The target is the periplasmic component of the Tol biopolymer transport system from Mameliella.

Target sequence: MTVSPDGSEIALIARGEVFVMSTRTGATRRVTSTPTLERYVSWSPDGRSLAYASERNGTWDIVEARLTRDADTGLSGAVPVEERILVGTAEDEFSPVYAPDGGRIAYFRNRTELRVRHRGRNFGDRPARKRVQFLL

Starting nanobody sequence: QVQLAETGGGLVQPGGARTLSCAASESNINIIFWGWYRQAPGKPRELVAEIFLGGLTVYGDSLKGRFTISRDNAANTVNLQMNNLAPEDTALYYCNADILGRRQLYDYWGQGTQVTVSS

Predicted structure:
């Protein structure tokens, strides 16, 4: 389980699916509805997005779920949420973590390659240093 | 400062039933998650049941249908109803809770209560 940046929501994995729950009310929403597994859920710094590894395409890919309407303030409600594939190669990707500015995401490829890419494009990523630390 | 206390363990005949209970020592705490786990001698700790603040439940693979987890948020307690007990259910049963502080979860464990199903 992981707490949102402002403490208002919790993201969790249950039965291989991603859920978001309000810490105030317990209102709970299923984010993913796939026949496969999801793992390694992480919050964006603004609390409007989640990143996770998903096995939905036969390999582990990095997927993002985000609020699509500016007026909506939490993922646990009955509001529109859009998924997109951030990193979807023929190799396994997992353990996504957002940079503090929310514009970049770090992840591992094949357990050994730490990579960093811009969140807005699935193009032109590059090998990172052996260790990337994001200041909180 | 938070302590978890399990009750309801003991000796039971095969086919019998038991209710385990766990209580948190503090009031005014936000318990996001309760869990029951068990450990038989020489085996790893395994999941029995979990219940979240919103009522979502998860059960261990071989235990669903015989065991039922429930929580009382006003009393800060969790219960495990165990039915049709077998010698294979003999174990030390632990309650677990995740409590939300300001922006962080704190994990607490009980000391465990023994359930022994006679052969």
């Amino acid at each position: 389980m992981t707490v949102s940046p402002d403490g208002s929501e919790i993201a969790l994995i249950a039965r291989g699916e991603v859920f978001v729950m309000s810490t105030r009310t317990g209102a709970t929403r299923r984010v993913t509805s796939t026949p496969t597994l999801e793992r390694y859920v992480s919050w964006s710094p603004d609390g409007r997005s989640l990143a996770y590894a998903s096995e939905r395409n036969g390999t582990w890919d990095i997927v993002e779920a985000r609020l699509t309407r500016d007026a909506d303030t939490g993922l646990s409600g009955a509001v529109p949420v859009e998924e997109r594939i951030l990193v979807g190669t023929a190799e396994d990707e997992f353990s996504p973590v957002y940079a503090p500015d929310g514009g970049r995401i770090a992840y591992f490829r094949n357990r050994t390659e730490l990579r960093v890419r811009h969140r807005g494009r699935n193009f032109g990523d590059r090998p990172a240093r052996k260790r990337v630390q994001f200041l909180l | 400062q938070v302590q978890l206390a399990e009750t309801g363990g003991g000796l039971v005949q095969p086919g019998g039933a038991r209710t385990l209970s766990c209580a948190a020592s503090e009031s005014n705490i936000n318990i996001i998650f309760w869990g029951w786990y068990r450990q038989a001698p020489g085996k790893p700790r395994e999941l029995v049941a979990e219940i979240f603040l919103g009522g979502l439940t998860v059960y261990g693979d071989s235990l669903k249908g015989r065991f039922t987890i429930s929580r009382d948020n006003a009393a800060n307690t969790v219960n495990l109803q165990m039915n049709n007990l077998a010698p294979e259910d003999t174990a030390l049963y632990y309650c677990n809770a995740d409590i939300l502080g300001r922006r962080q979860l704190y994990d607490y464990w009980g000391q465990g209560t023994q359930v022994t199903v006679s052969s």

All structures and outcomes described here are model predictions, and none comes from an experiment.

The first variant carries Gly101Arg, in the binder's CDR3, and its predicted affinity is higher than that of the starting design. Neither the glycine nor the arginine keeps a lasting contact with the target, so the contacts do not explain the gain. The mutation is kept, and this variant becomes the parent sequence, on which further mutations are made and judged.

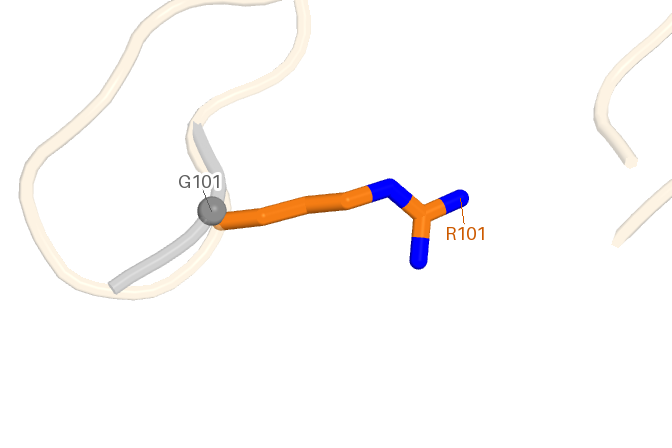
Gly101Arg is shown with the old side chain in gray and the new one in orange; target residues, blue in the close-ups, are too distant to appear here. The close-ups each come from a single predicted structure, whose polar contacts are dashed; the text goes by what most predictions agree on, which may be fewer bonds.

Arg103Met, in the same loop, makes the nanobody far less likely to bind, by the model. In the parent sequence, Arg103 hydrogen-bonds to the backbone of target Pro5 and lies against target Asp6; with methionine, no reliable complex is predicted. Methionine is long but has neither a positive charge nor side-chain hydrogen-bond donors, which this acidic target loop probably favors. Arg103 stays.

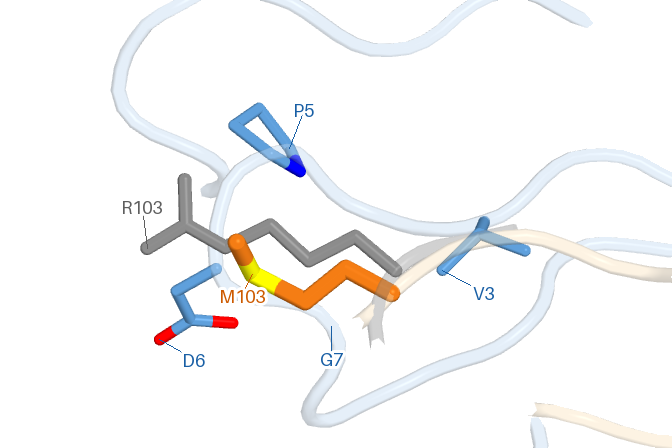
Arg103Met is shown beside target Val3, Pro5, Asp6 and Gly7.

In CDR2, Gly54Ser has a strongly negative predicted effect and is dropped. The binder's glycine only grazes target Met21, Gly26 and Thr28, and the serine variant cannot be placed on the target with any certainty. There may be too little room for a side chain, or the loop may need a backbone conformation that glycine adopts most easily.

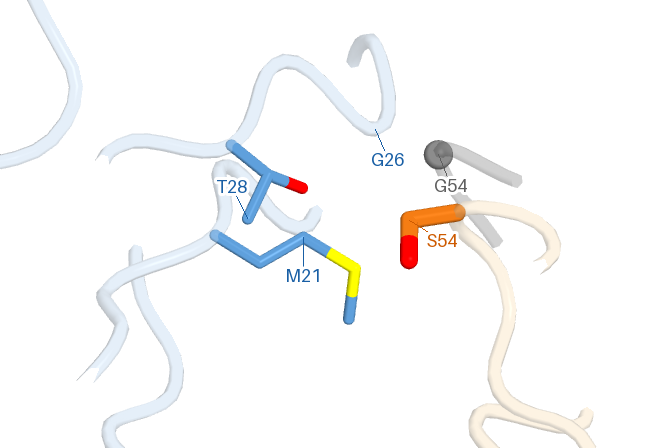
Gly54Ser is shown with target Met21, Gly26 and Thr28.

Leu105Ala, in CDR3, is expected to hurt badly. The binder's leucine rests on a hydrophobic patch made of target Met1, Val3 and Ile10, whereas the alanine variant has no well-defined binding mode. A lone methyl group presumably cannot reach across that patch, and the parent sequence keeps its leucine.

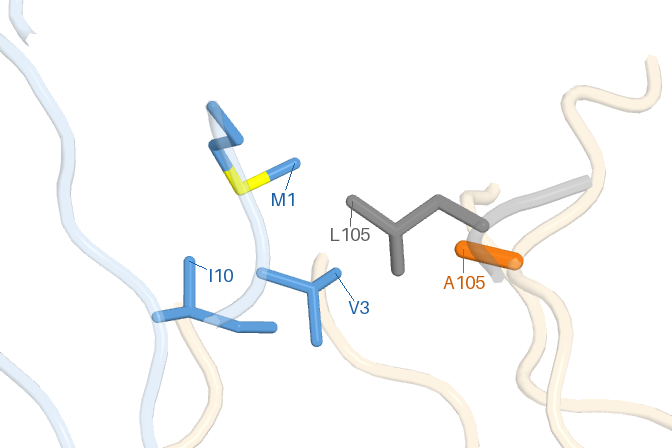
Leu105Ala is overlaid on the parent's pose, near target Met1, Val3 and Ile10.

With Leu56Phe in CDR2, predicted affinity is much lower. Binder Leu56 sits against Phe19, on a target strand. Pairing aromatic rings might look attractive, but the model finds no convincing arrangement for this variant, which suggests that the larger, rigid ring fits the site poorly. The mutation is discarded.

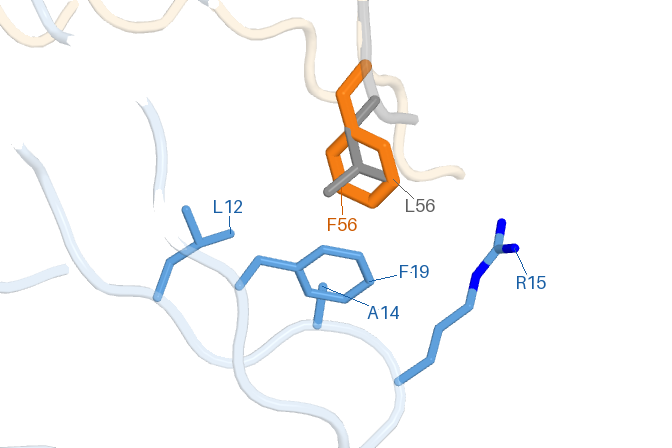
Leu56Phe is shown among target Leu12, Ala14, Arg15 and Phe19.

Leu56Ala shrinks the same binder side chain, and the predicted effect is again strongly negative. The leucine that met target Phe19 is gone, and the binder's position becomes uncertain. Taken with the phenylalanine result, this points to a site that is particular about size as well as hydrophobicity. Leu56 remains.

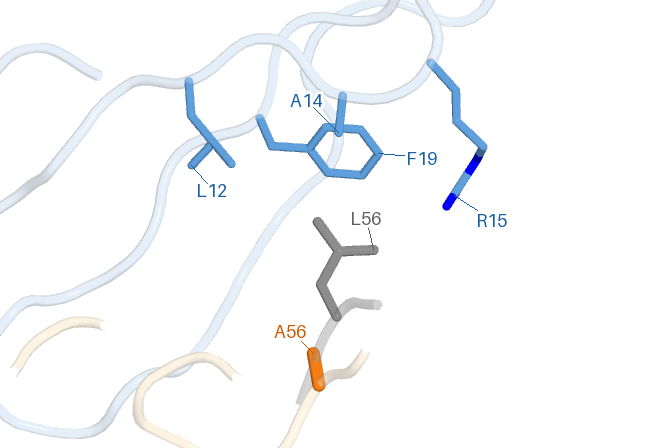
Leu56Ala is shown among target Leu12, Ala14, Arg15 and Phe19.

The CDR3 variant Arg103Trp is much less likely to bind, by the model, and is set aside. Arginine's hydrogen bond to the target's Pro5 backbone and its contact with Asp6 give way to a complex too uncertain to interpret. Tryptophan offers bulk and a ring NH, but these apparently cannot stand in for a flexible, positively charged side chain.

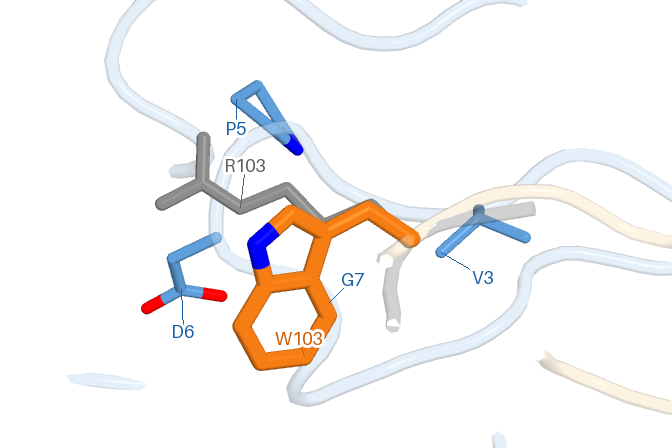
Arg103Trp appears next to target Val3, Pro5, Asp6 and Gly7.

Leu105Trp gives a far lower predicted affinity. Where the binder's leucine nestles against target Met1, Val3 and Ile10, the tryptophan variant yields no dependable structure of the complex. Since alanine also does poorly, the patch seems to call for a hydrophobic side chain of intermediate size, and leucine is retained.

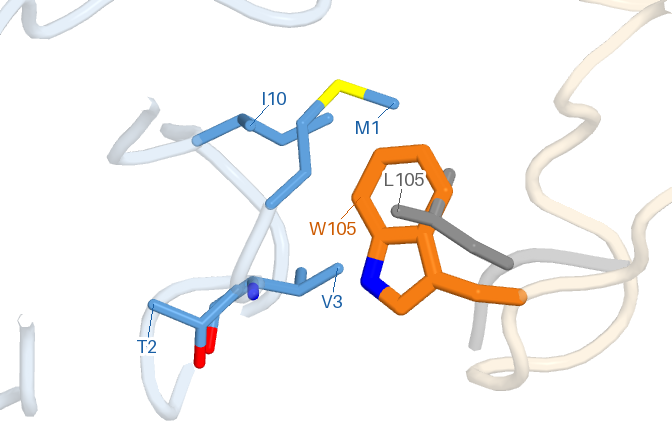
Leu105Trp is superimposed on the parent's pose, with target Met1, Thr2, Val3 and Ile10.

For Gly54Val, the predicted effect is large and negative. The light touch of binder Gly54 on target Met21, Gly26 and Thr28 has no counterpart to inspect, because the variant does not dock convincingly. A beta-branched residue would aggravate either crowding or backbone strain, in keeping with the serine result, and the glycine stays.

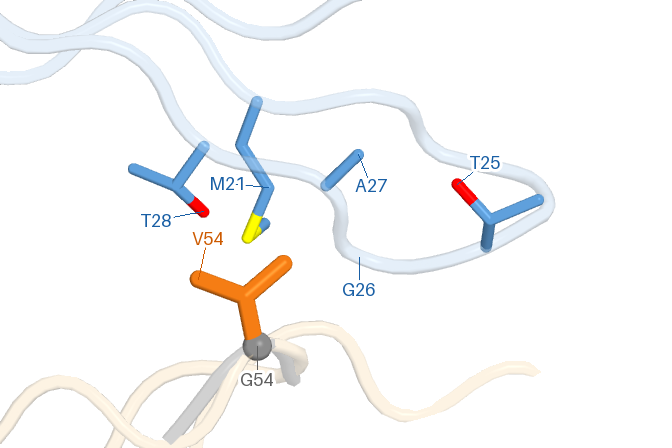
Gly54Val is laid onto the parent's pose, near target Met21, Thr25, Gly26, Ala27 and Thr28.

Phe52Tyr + Leu56Phe, both in CDR2, is expected to hurt and is not carried forward. Binder Tyr52 touches target Met1 and Leu12 just as phenylalanine does, while Phe56 keeps target Phe19 and also reaches Ala14, so added contact need not mean a better design. The loss is smaller than with Leu56Phe alone, hinting that tyrosine helps accommodate the new ring, though its effect beside Leu56 is unknown.

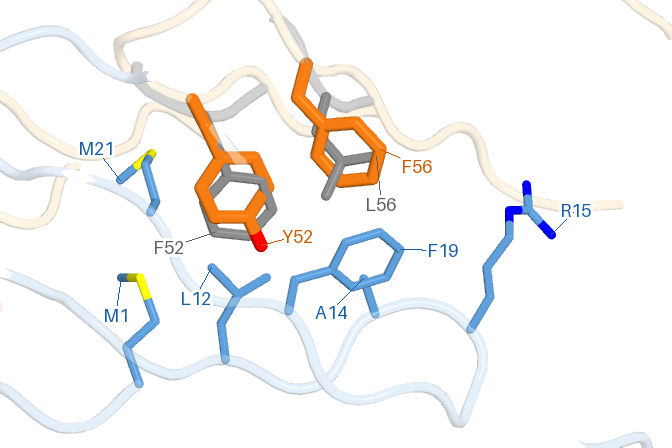
Phe52Tyr + Leu56Phe is shown with target Met1, Leu12, Ala14, Arg15, Phe19 and Met21.

Gly54Gln + Leu100Ala alters CDR2 and CDR3 together, and predicted affinity is far lower. In the parent sequence, Gly54 skims target Met21, Gly26 and Thr28, and Leu100 spans target Val3 and Thr23; the variant has no trustworthy placement. Losing glycine could be enough, given the other substitutions there, but the share due to shortening Leu100 cannot be separated. Neither mutation is kept.

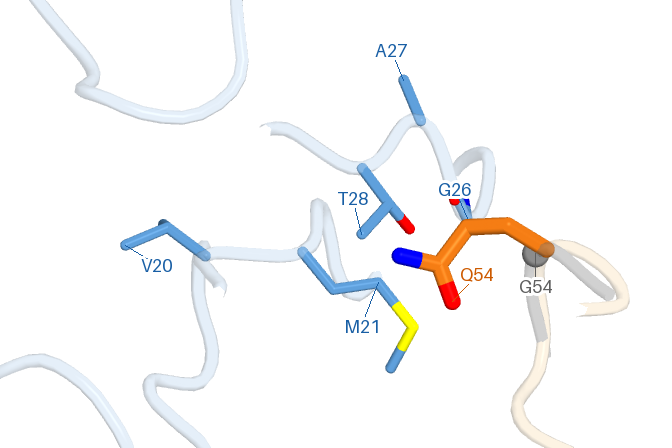
Gly54Gln is overlaid on the parent's pose, beside target Val20, Met21, Gly26, Ala27 and Thr28.

Combining CDR1 and CDR3 mutations in Ile32Thr + Arg103Phe leaves the nanobody far less likely to bind, by the model. Binder Ile32 normally leans on target Ile10 and Thr23, and Arg103 engages target Pro5 and Asp6, but here the binding geometry is unresolved. One mutation makes a hydrophobic contact more polar and the other removes a charge. Either could be responsible, and both are dropped.

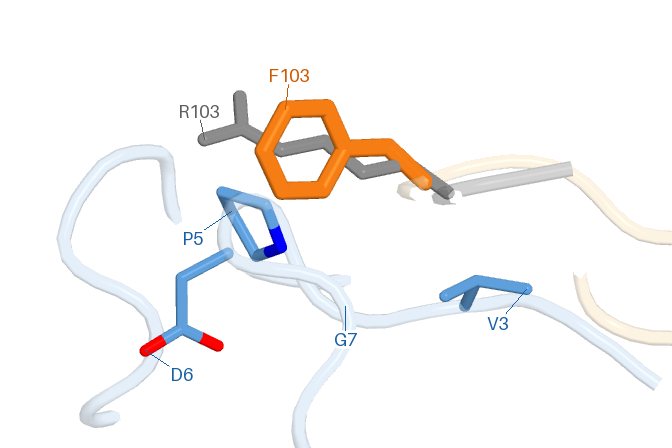
Arg103Phe is shown with target Val3, Pro5, Asp6 and Gly7.

Asn30His + Ile32Val, within CDR1, has a positive predicted effect. Binder His30 preserves asparagine's hydrogen bond to the backbone of target Thr23. The smaller Val32 still meets target Ile10 but no longer Thr23, and binder Leu105 also loses touch with Ile10. These losses do not explain the improvement, and neither mutation can be credited alone. Both join Arg101 in the parent sequence.

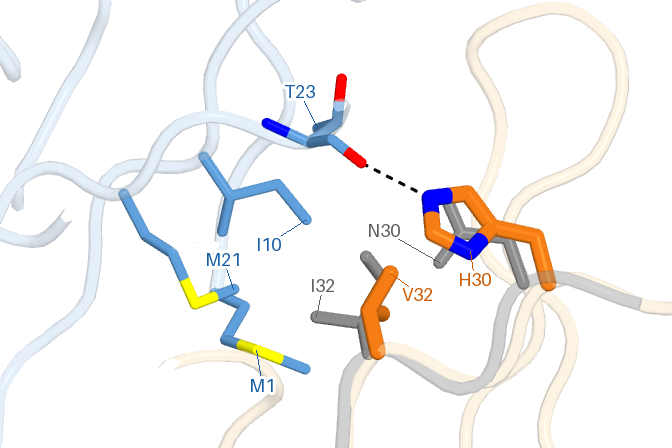
Asn30His + Ile32Val is shown near target Met1, Ile10, Met21 and Thr23.

Against this new parent sequence, Asp98Asn in CDR3 is expected to hurt severely. Binder Asp98 lies against target Met1, while asparagine holds no stable contact. Elsewhere, binder Leu53 loses target Thr23 and binder Leu105 regains target Ile10. Aspartate and asparagine are nearly the same shape, so the charge or the hydrogen-bonding pattern probably matters, perhaps for seating the loop beside Met1. Asp98 is retained.

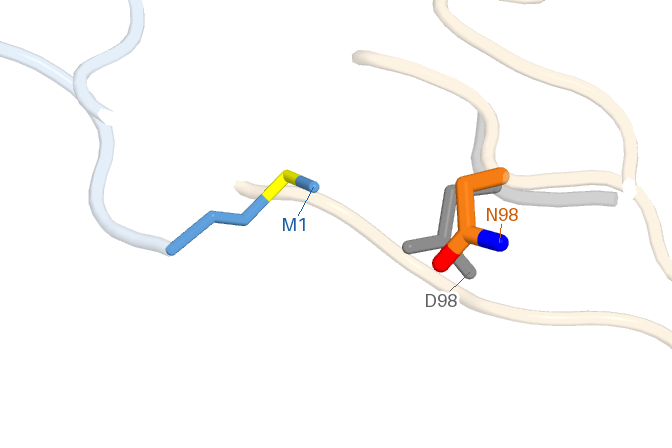
Asp98Asn is shown beside target Met1.

Leu56Met leaves predicted affinity essentially unchanged. The binder's methionine maintains the contact with target Phe19 and extends to target Thr28, without evident benefit. A flexible hydrophobic chain of about leucine's volume seems acceptable where alanine and phenylalanine are not. The parent sequence continues with Leu56.

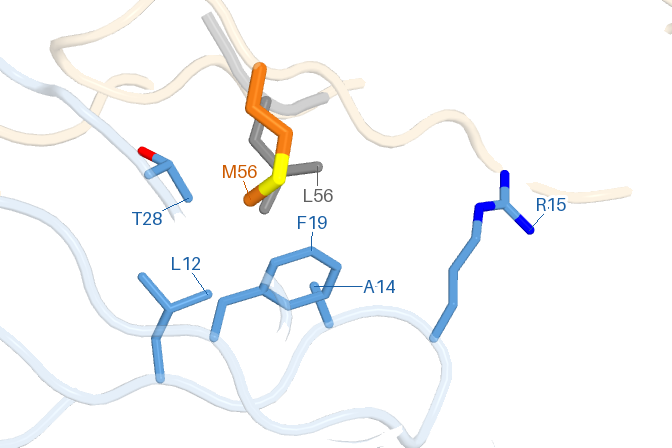
Leu56Met appears with target Leu12, Ala14, Arg15, Phe19 and Thr28.

The predicted effect of Leu100Gly + Arg103Leu, both in CDR3, is strongly negative. In the current parent sequence, Leu100 covers target Val3 and Thr23 and Arg103 lies along target Asp6 and Gly7; the variant settles into no credible complex. Lost hydrophobic surface, a floppier loop and the missing charge could all contribute, and the pair is rejected.

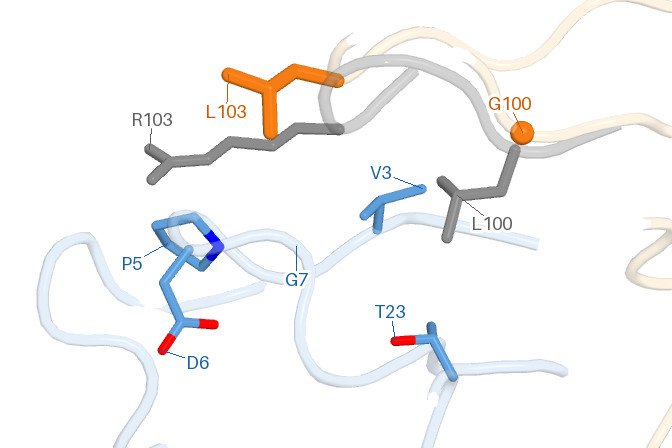
Leu100Gly + Arg103Leu is superimposed on the parent's pose, with target Val3, Pro5, Asp6, Gly7 and Thr23.

With Leu105Val, predicted affinity is lower. The binder's leucine touches both Met1 and Val3 of the target, whereas the shorter valine reaches only Val3. This fits the idea that the position needs leucine's reach without tryptophan's bulk, and Leu105 stays.

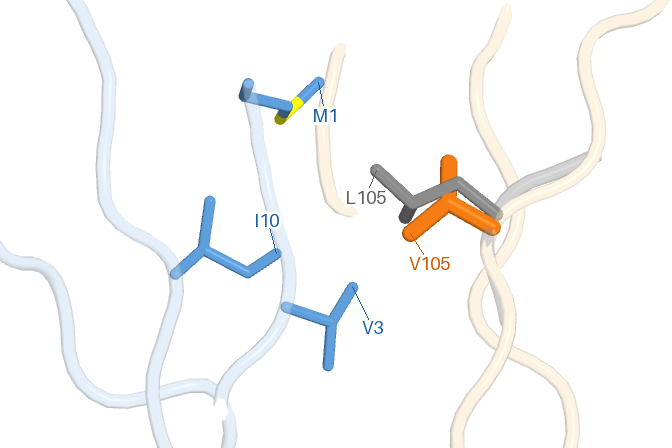
Leu105Val is shown with target Met1, Val3 and Ile10.

Phe33Lys, in CDR1, makes the nanobody more likely to bind, by the model, and is adopted. Lysine rests against target Met1 as phenylalanine does, presumably through the aliphatic part of its chain. Its charged tip might favor solvent or the binder's own Asp98, but the unchanged contact does not account for the gain.

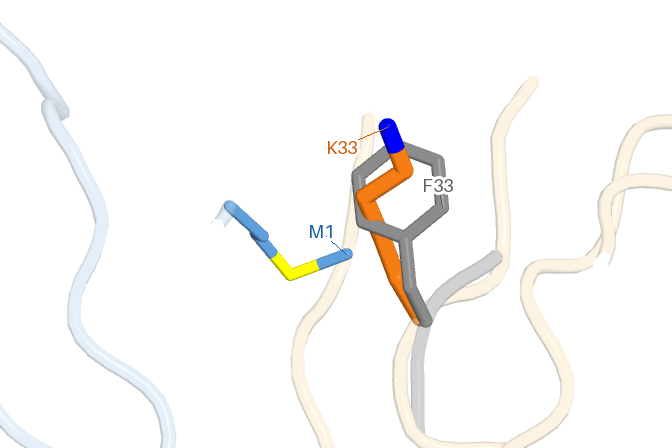
Phe33Lys is shown beside target Met1, with the previous binder laid onto the new pose.

The best design overall carries Asn30His + Ile32Val + Phe33Lys + Gly101Arg. Its predicted affinity is far higher than that of the starting nanobody, and its interface is modelled with confidence.

Final sequence: QVQLAETGGGLVQPGGARTLSCAASESNIHIVKWGWYRQAPGKPRELVAEIFLGGLTVYGDSLKGRFTISRDNAANTVNLQMNNLAPEDTALYYCNADILRRRQLYDYWGQGTQVTVSS

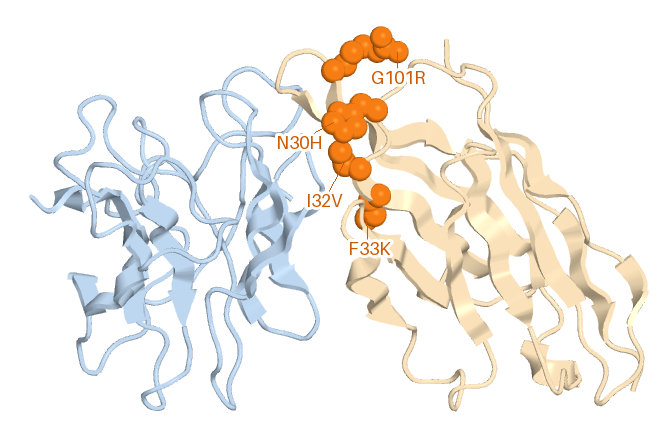
The whole final complex is shown with the target in pale blue, the binder in pale orange and the side chains that differ from the start as orange spheres.

Against this target, the predictions favor a binder with closely fitted hydrophobic side chains. Binder Leu105 covers target Met1 and Val3, and both smaller and larger replacements do worse. Binder position 56 suits leucine or methionine against target Phe19. Around them, binder Val32 meets target Ile10, Phe52 meets target Met1 and Leu12, Leu53 meets target Met21, Thr23 and Gly26, and Leu100 meets target Val3 and Thr23, although none of these positions is varied alone.

On the polar side, the predictions favor arginine at binder position 103, against the target's Pro5 to Gly7 loop, and aspartate at 98 with lysine at 33 beside target Met1. Binder His30 hydrogen-bonds to the backbone of target Thr23, and the backbone of binder Thr57 bonds to target Arg15. Arginine is preferred to glycine at binder position 101, despite making no persistent contact. The changes to avoid in the binder are adding a side chain at Gly54, neutralizing Asp98 or Arg103, and moving positions 56 or 105 away from leucine's size.